# Shaping a nanobody against a phasin

The target is a phasin protein from Methylobacteriaceae, possibly a single domain of it: MSVETLRQQGADACRAYFAELGDDFTELTAAGRGDMVMMALTARAITSASEAVGIHDAANMQTFAEGFVKQANAEIQVLRGKLLITPTLNRCRTL

The starting binder is a 113-residue nanobody (VHH): DVQLQASGGGSVQAGGSLRLSCVASQNLGSNVLLGWYRQVPGSQRERVALIFGEITNYAGSVEGRFTISRDNAKNSIYLQMNNLKPEDSAVYYCRALLRRSYWGQGTQVTVSS

The site is mostly helical. On the target, an acidic row of Glu20, Asp24 and Glu27 runs beside Tyr17, Leu21 and Leu28. A second stretch presents Met36, Met39, Ala40, Ala43 and Arg44, with Arg33 in the loop before it.

All structures and binding effects here are model predictions, and experiments might show otherwise. Residues are numbered sequentially along each chain, without an antibody numbering scheme. Each round changes the parent sequence, meaning the best design so far. At the outset, the model cannot place the nanobody reliably on the target.

## The CDR3 and CDR2 loops

Q: In round 1, what does Arg95→Tyr in CDR3 do?

A: The variant is predicted to bind worse, and the parent stays. An aromatic ring replaces a positive charge, but neither version docks reliably, so contacts cannot explain the difference.

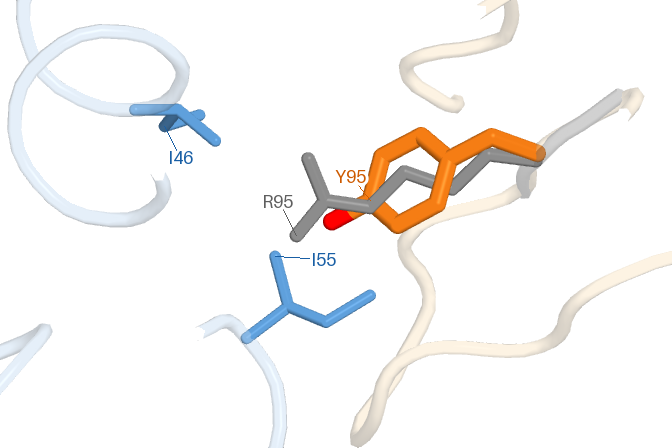
Arg95→Tyr near target Ile46 and Ile55, with the old binder laid onto the new pose; in close-ups the old side chain is gray, the new one orange and target residues blue. Throughout, dashed lines are the polar contacts of just the one model drawn; only those that persist from model to model count as bonds in the text.

Q: Round 2 stays in CDR3 with Arg99→Gln + Ser101→Trp. How does it fare?

A: It is less likely to bind, by the model, and is dropped. A charge goes and a bulky ring arrives, with no dependable pose to interpret.

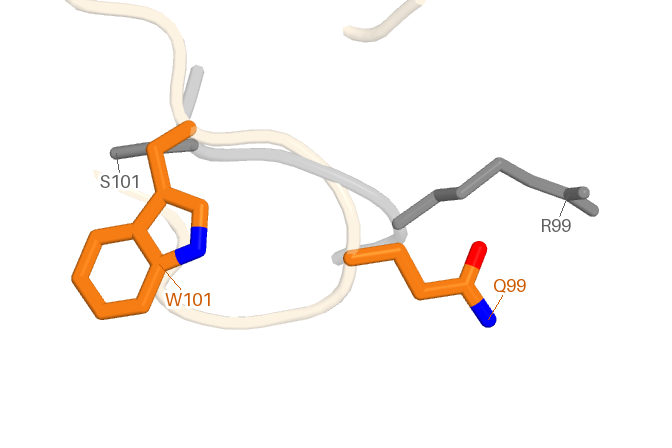
Arg99→Gln + Ser101→Trp, with the old binder laid onto the new pose and no target residue close enough to draw.

Q: What about round 3, Ile51→Arg + Arg100→Met?

A: This pair is also predicted to bind worse and is discarded. CDR2 gains a positive charge as CDR3 loses one, and the docking remains too uncertain to suggest a cause.

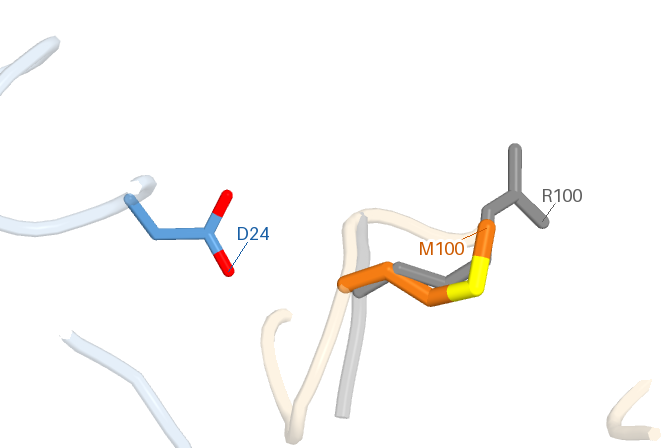
Arg100→Met near target Asp24, with the old binder laid onto the new pose.

Q: Round 4 makes Ile55→Asn in CDR2. What follows?

A: The design is predicted to bind far better and becomes the parent sequence. A reliable pose appears, with Asn55 resting against target Met39. That contact hardly explains so large a gain. Asparagine often suits tight turns, so it may help CDR2 adopt a shape that fits.

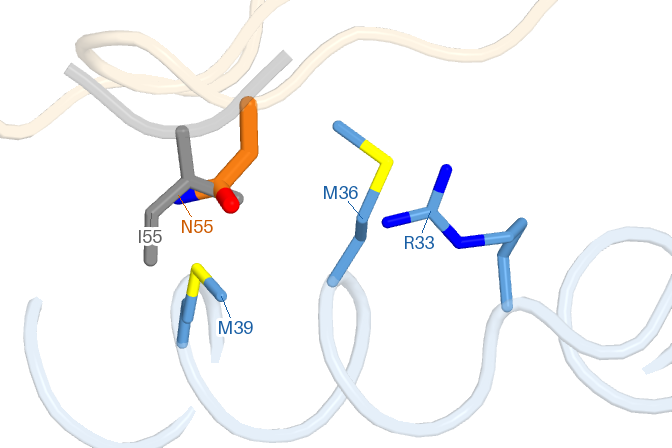
Ile55→Asn with target Arg33, Met36 and Met39.

Q: Does Asn57→Thr, further along CDR2, matter in round 5?

A: It is predicted to bind about equally well, so Asn57 stays. Asparagine lies against target Arg33, whereas threonine, with its methyl group, meets Met36. Binder Leu50 loses its own contact with Met36, so the exchanges may cancel.

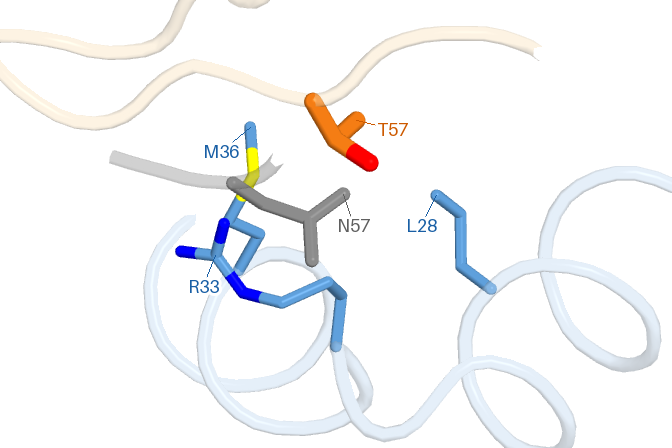
Asn57→Thr with target Leu28, Arg33 and Met36.

## The face of the target helices

Q: What happens in round 6, with Asn31→Met in CDR1 + Arg99→Asn in CDR3?

A: The model rates it less likely to bind, and the parent stands. Met31 sits more fully against target Ala43, and the binder's framework gains polar contacts with Asp24 and Glu27. However, Arg99 had a salt bridge to target Glu51, albeit close to the like-charged Arg44, while Asn99 only grazes Tyr17 and Arg44. Binder Leu50 and Arg95 also lose packing. Neither change can be blamed alone.

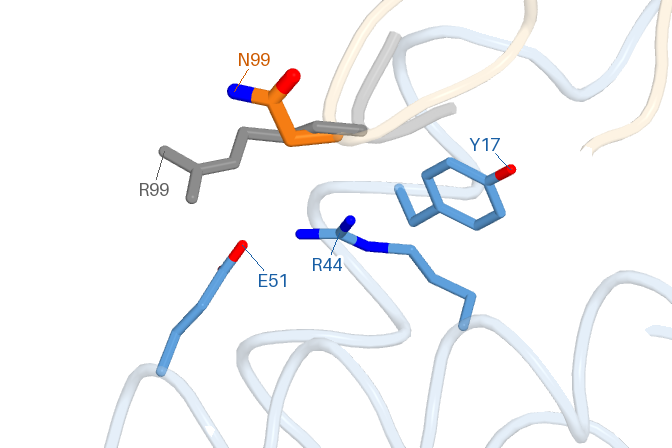
Arg99→Asn with target Tyr17, Arg44 and Glu51.

Q: And Leu33→Val + Arg99→Val in round 7?

A: Predicted binding is far worse, and both are dropped. The model no longer finds a reliable pose. Leu33, in CDR1, had rested on target Ala40, and the shorter valine may fail to fill that space. Arg99's salt bridge is removed too.

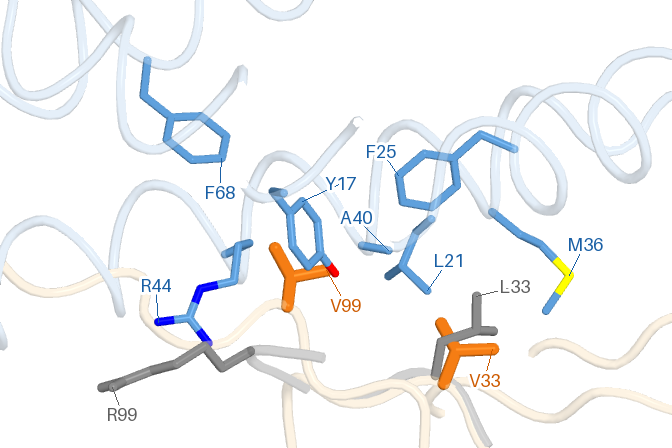
Leu33→Val + Arg99→Val laid onto the parent's pose, with target residues including Leu21, Ala40 and Arg44.

Q: How does round 8 turn out, with Leu50→Phe in CDR2 + Leu98→Gly in CDR3?

A: This variant is far less likely to bind, by the model, and is set aside. Leu50 contacts the target's nonpolar Leu28 and Met36. Phenylalanine keeps Leu28 but trades Met36 for charged Asp24, while binder Leu33 leaves Ala40. Gly98 retains the backbone hydrogen bond to target Tyr17. The ring may fit poorly, or glycine may loosen CDR3.

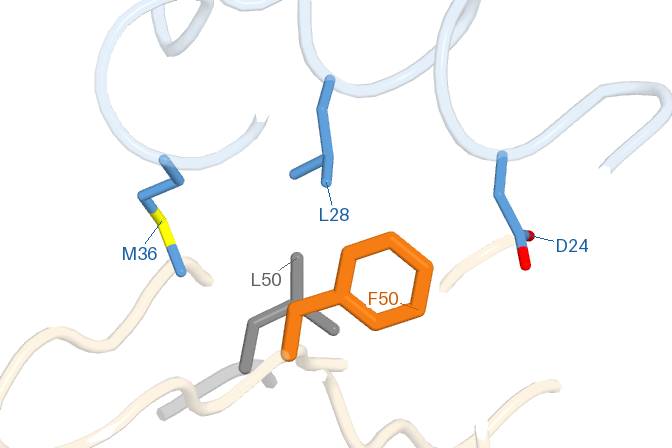
Leu50→Phe with target Asp24, Leu28 and Met36.

Q: Round 9 combines Phe52→Leu + Asn57→Thr in CDR2 with Leu97→Val in CDR3. What results?

A: The combination is predicted to bind better, and all three are carried forward. The pose shifts. Leu52 adds target Ala40 to Met39, Thr57 moves from Arg33 to Leu28 and Met36, and Val97 adds Tyr17 to Leu21. Binder Leu33 switches from Ala40 to Leu21, and framework Tyr37 and Arg47 gain a hydrogen bond and a salt bridge, respectively, to target Asp24. Smaller side chains may let the surfaces settle together, though no single change can claim the gain.

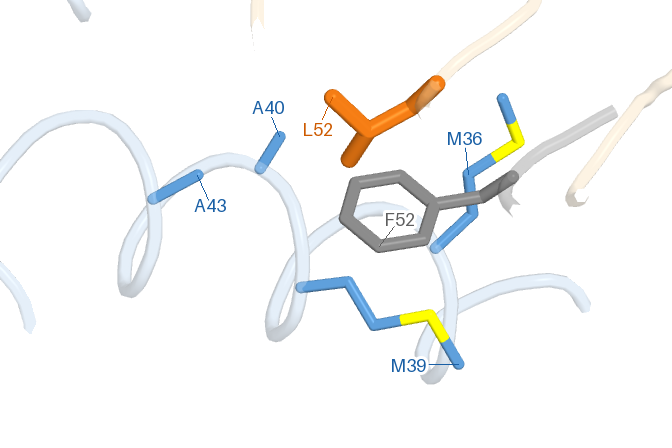
Phe52→Leu with target Met36, Met39, Ala40 and Ala43.

## Around the target's Arg33 and Arg44

Q: What does Thr56→Leu + Thr57→Asp do to CDR2 in round 10?

A: The design is more likely to bind, by the model, and becomes the parent. Asp57 keeps target Leu28, gives up Met36 and forms a salt bridge with Arg33. Position 56 hydrogen-bonds to Arg33 through its backbone with either side chain. The new charge pair is the likelier explanation, though it is not tested alone.

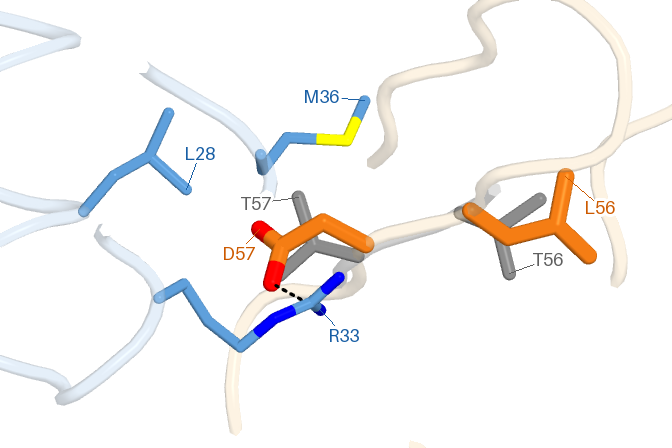
Thr56→Leu + Thr57→Asp with target Leu28, Arg33 and Met36.

Q: Round 11 makes Leu56→Thr + Arg99→Glu. Which way does it go?

A: It is predicted to bind better, and both changes are kept. Thr56 holds the same backbone bond to target Arg33. Glu99 only brushes Ala16 and Arg44, the bridge to target Glu51 is gone, and binder Leu98 loses a backbone bond to Arg44. Relief of the repulsion between Arg99 and Arg44 may outweigh those losses. Removing that arginine brought no gain in earlier combinations, so the negative charge or the context may matter.

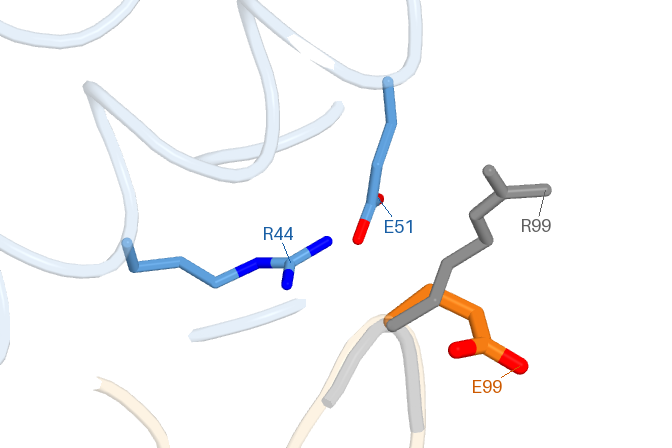
Arg99→Glu with target Arg44 and Glu51.

Q: In round 12, how does Gly29→Pro + Ser30→Asp + Asp57→Asn fare?

A: Binding is predicted to be worse, so the parent remains. The two CDR1 positions make no lasting target contact before or after. Neutral Asn57 rests on target Leu28 and Met36 without the salt bridge to Arg33. That loss is a plausible cause, although proline could also reshape CDR1.

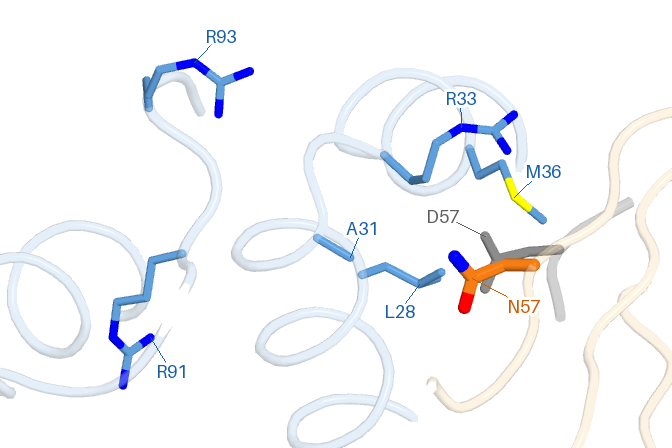
Asp57→Asn with target residues including Leu28, Arg33 and Met36.

Q: What comes of Asn31→Ile + Leu98→Phe + Ser101→Thr in round 13?

A: The model makes this variant far less likely to bind, and it is dropped. Locally, little looks amiss: Ile31 still meets target Ala43, Thr101 keeps the hydrogen bonds to Glu20, and Phe98 gains a backbone bond to Arg44. Yet binder Arg95 loses its salt bridge to Glu20, and Val97 its packing there. The added bulk may nudge CDR3 out of place.

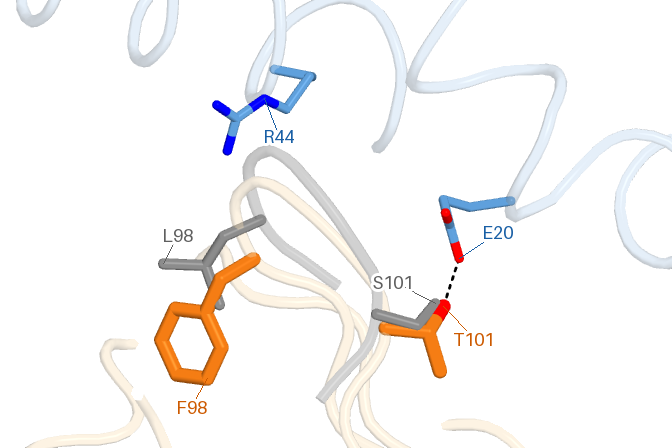
Leu98→Phe + Ser101→Thr with target Glu20 and Arg44.

## The nonpolar patch and its rim

Q: Round 14 tries Leu52→Pro + Ala59→Lys in CDR2. What is the effect?

A: It is predicted to bind far worse and is not kept. Leu52 spans target Met39, Ala40 and Ala43, whereas proline reaches only Met36. Position 59 has no consistent target contact either way. Lost nonpolar coverage and a constrained backbone at 52 are the likely causes.

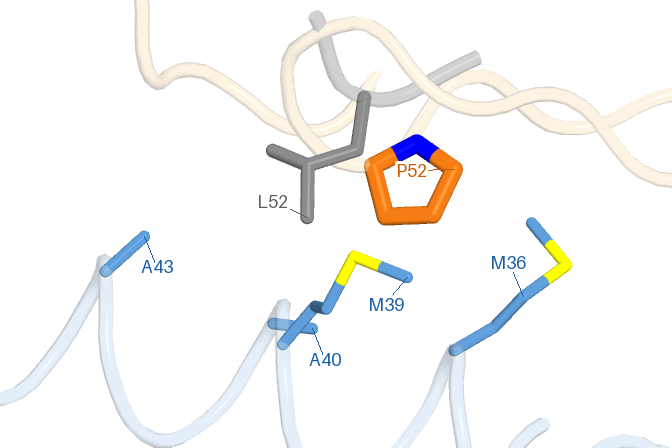
Leu52→Pro with target Met36, Met39, Ala40 and Ala43.

Q: What does Leu33→Phe in CDR1 do by itself in round 15?

A: The variant is less likely to bind, by the model, so leucine stays. The ring extends the contact from target Leu21 to Phe25 and Leu28, and several CDR2 residues gain Met36. But binder Asn31 leaves Ala43, and Asp57 stops packing against Arg33. A larger side chain can apparently touch more while unsettling its neighbors.

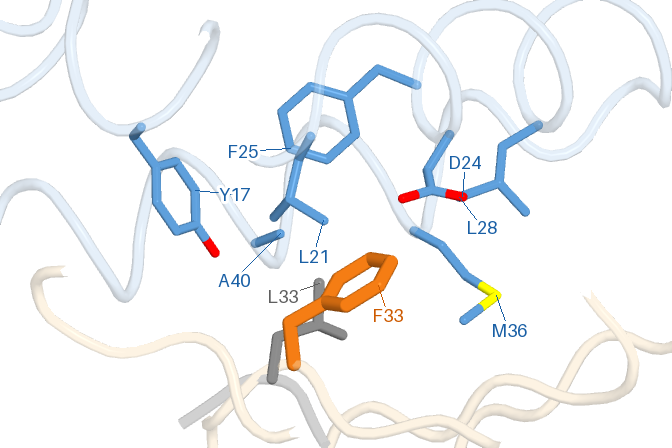
Leu33→Phe with target residues including Leu21, Phe25 and Leu28.

Q: How about Asp57→Glu + Arg95→Tyr in round 16?

A: This pair is predicted to bind far worse and is discarded. The pose shifts, and the longer Glu57 still touches target Leu28 and Arg33 but makes no salt bridge. Arg95 had bridged both Glu20 and Asp24, while neutral Tyr95 only hydrogen-bonds to and rests against Asp24. Binder Tyr37 loses its own bond to Asp24. Breaking charge pairs in two places probably accounts for much of the drop.

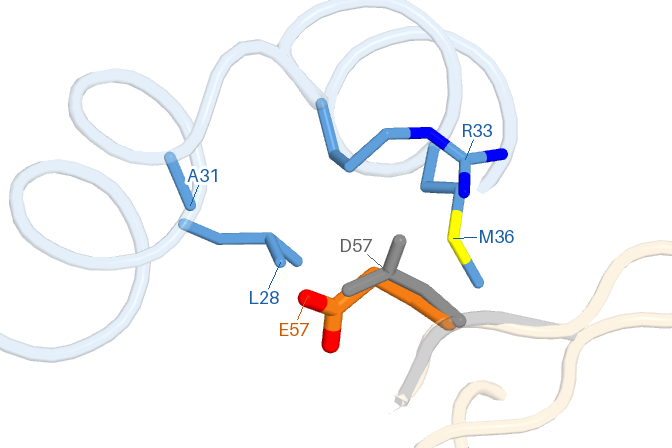
Asp57→Glu with target Leu28, Ala31, Arg33 and Met36, the old binder laid onto the new pose.

Q: Round 17 alters CDR2 with Glu54→Gly + Asn55→Tyr + Asp57→Asn. What happens?

A: It is far less likely to bind, by the model, and the parent holds. Position 54 has no regular target contact in either form. Tyr55 adds target Asp35 and Met36 to Met39, but the salt bridges from binder 57 to Arg33 and from binder Arg47 to Asp24 disappear. Those losses may be responsible, as may a changed loop shape without Asn55.

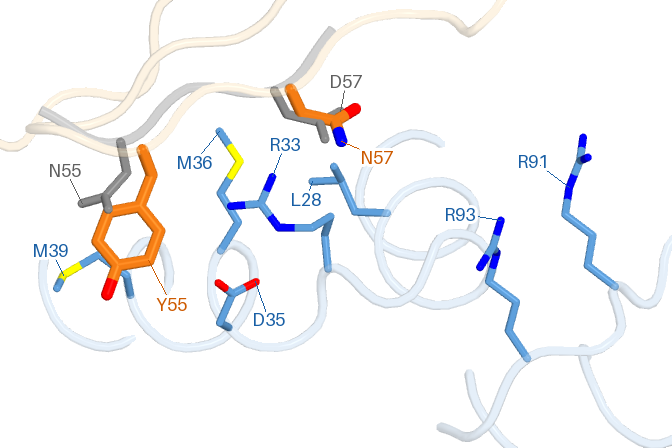
Asn55→Tyr + Asp57→Asn with target residues including Arg33, Asp35, Met36 and Met39.

Q: In round 18, what does Leu50→Gln in CDR2 do?

A: Predicted binding is far worse, and Leu50 stays. Glutamine abandons target Leu28 to hydrogen-bond with Asp24. The salt bridges of binder Arg47 to Asp24 and Asp57 to Arg33 break, and Ser101 loses its backbone bond to Glu20. The polar amide seems to compete for Asp24 while giving up a useful nonpolar contact.

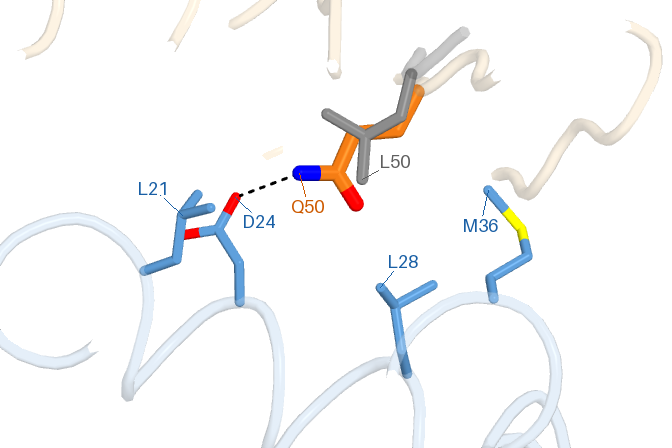
Leu50→Gln with target Leu21, Asp24, Leu28 and Met36.

## The whole interface

The best design comes from round 11 and carries Phe52→Leu + Ile55→Asn + Asn57→Asp + Leu97→Val + Arg99→Glu. It is predicted to bind far better than the start, with a confidently modelled interface.

Its sequence is: DVQLQASGGGSVQAGGSLRLSCVASQNLGSNVLLGWYRQVPGSQRERVALILGENTDYAGSVEGRFTISRDNAKNSIYLQMNNLKPEDSAVYYCRAVLERSYWGQGTQVTVSS

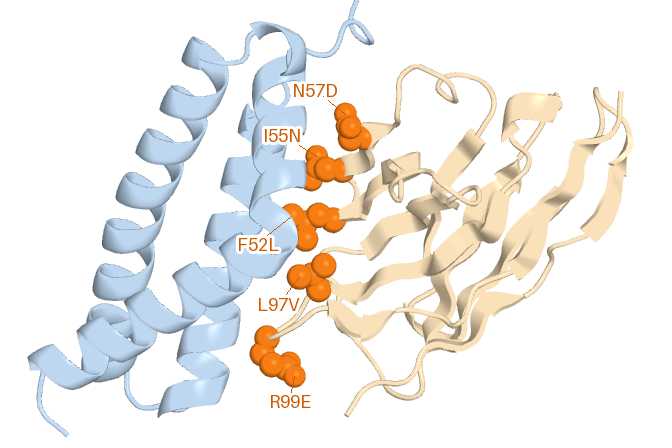
The final complex, with the target pale blue, the binder pale orange and side chains that differ from the start as orange spheres.

The predictions favor moderately sized aliphatic side chains on the target's nonpolar patch: binder Leu33 on Leu21, Leu50 on Leu28, Leu52 across Met39, Ala40 and Ala43, and Val97 by Tyr17 and Leu21. Asn55, beside target Met39, gives the clearest gain from a single change.

Around that patch, they favor complementary charges. Binder Arg95 pairs with target Glu20 and Asp24, and Arg47 with Asp24 and Glu27, supported by hydrogen bonds from Tyr37 to Asp24 and Ser101 to Glu20. Target Arg33 suits the short acidic Asp57 and a backbone bond from binder position 56. Near target Arg44, Glu99 appears preferable to arginine. These charge preferences rest on combined changes and are less certain.

The model most directly disfavors isoleucine at binder position 55, phenylalanine at 33 and glutamine at 50. Proline at 52 and the loss of Arg95 or Asp57 also look worth avoiding, as does extra bulk that gains contacts at the expense of the surrounding salt bridges.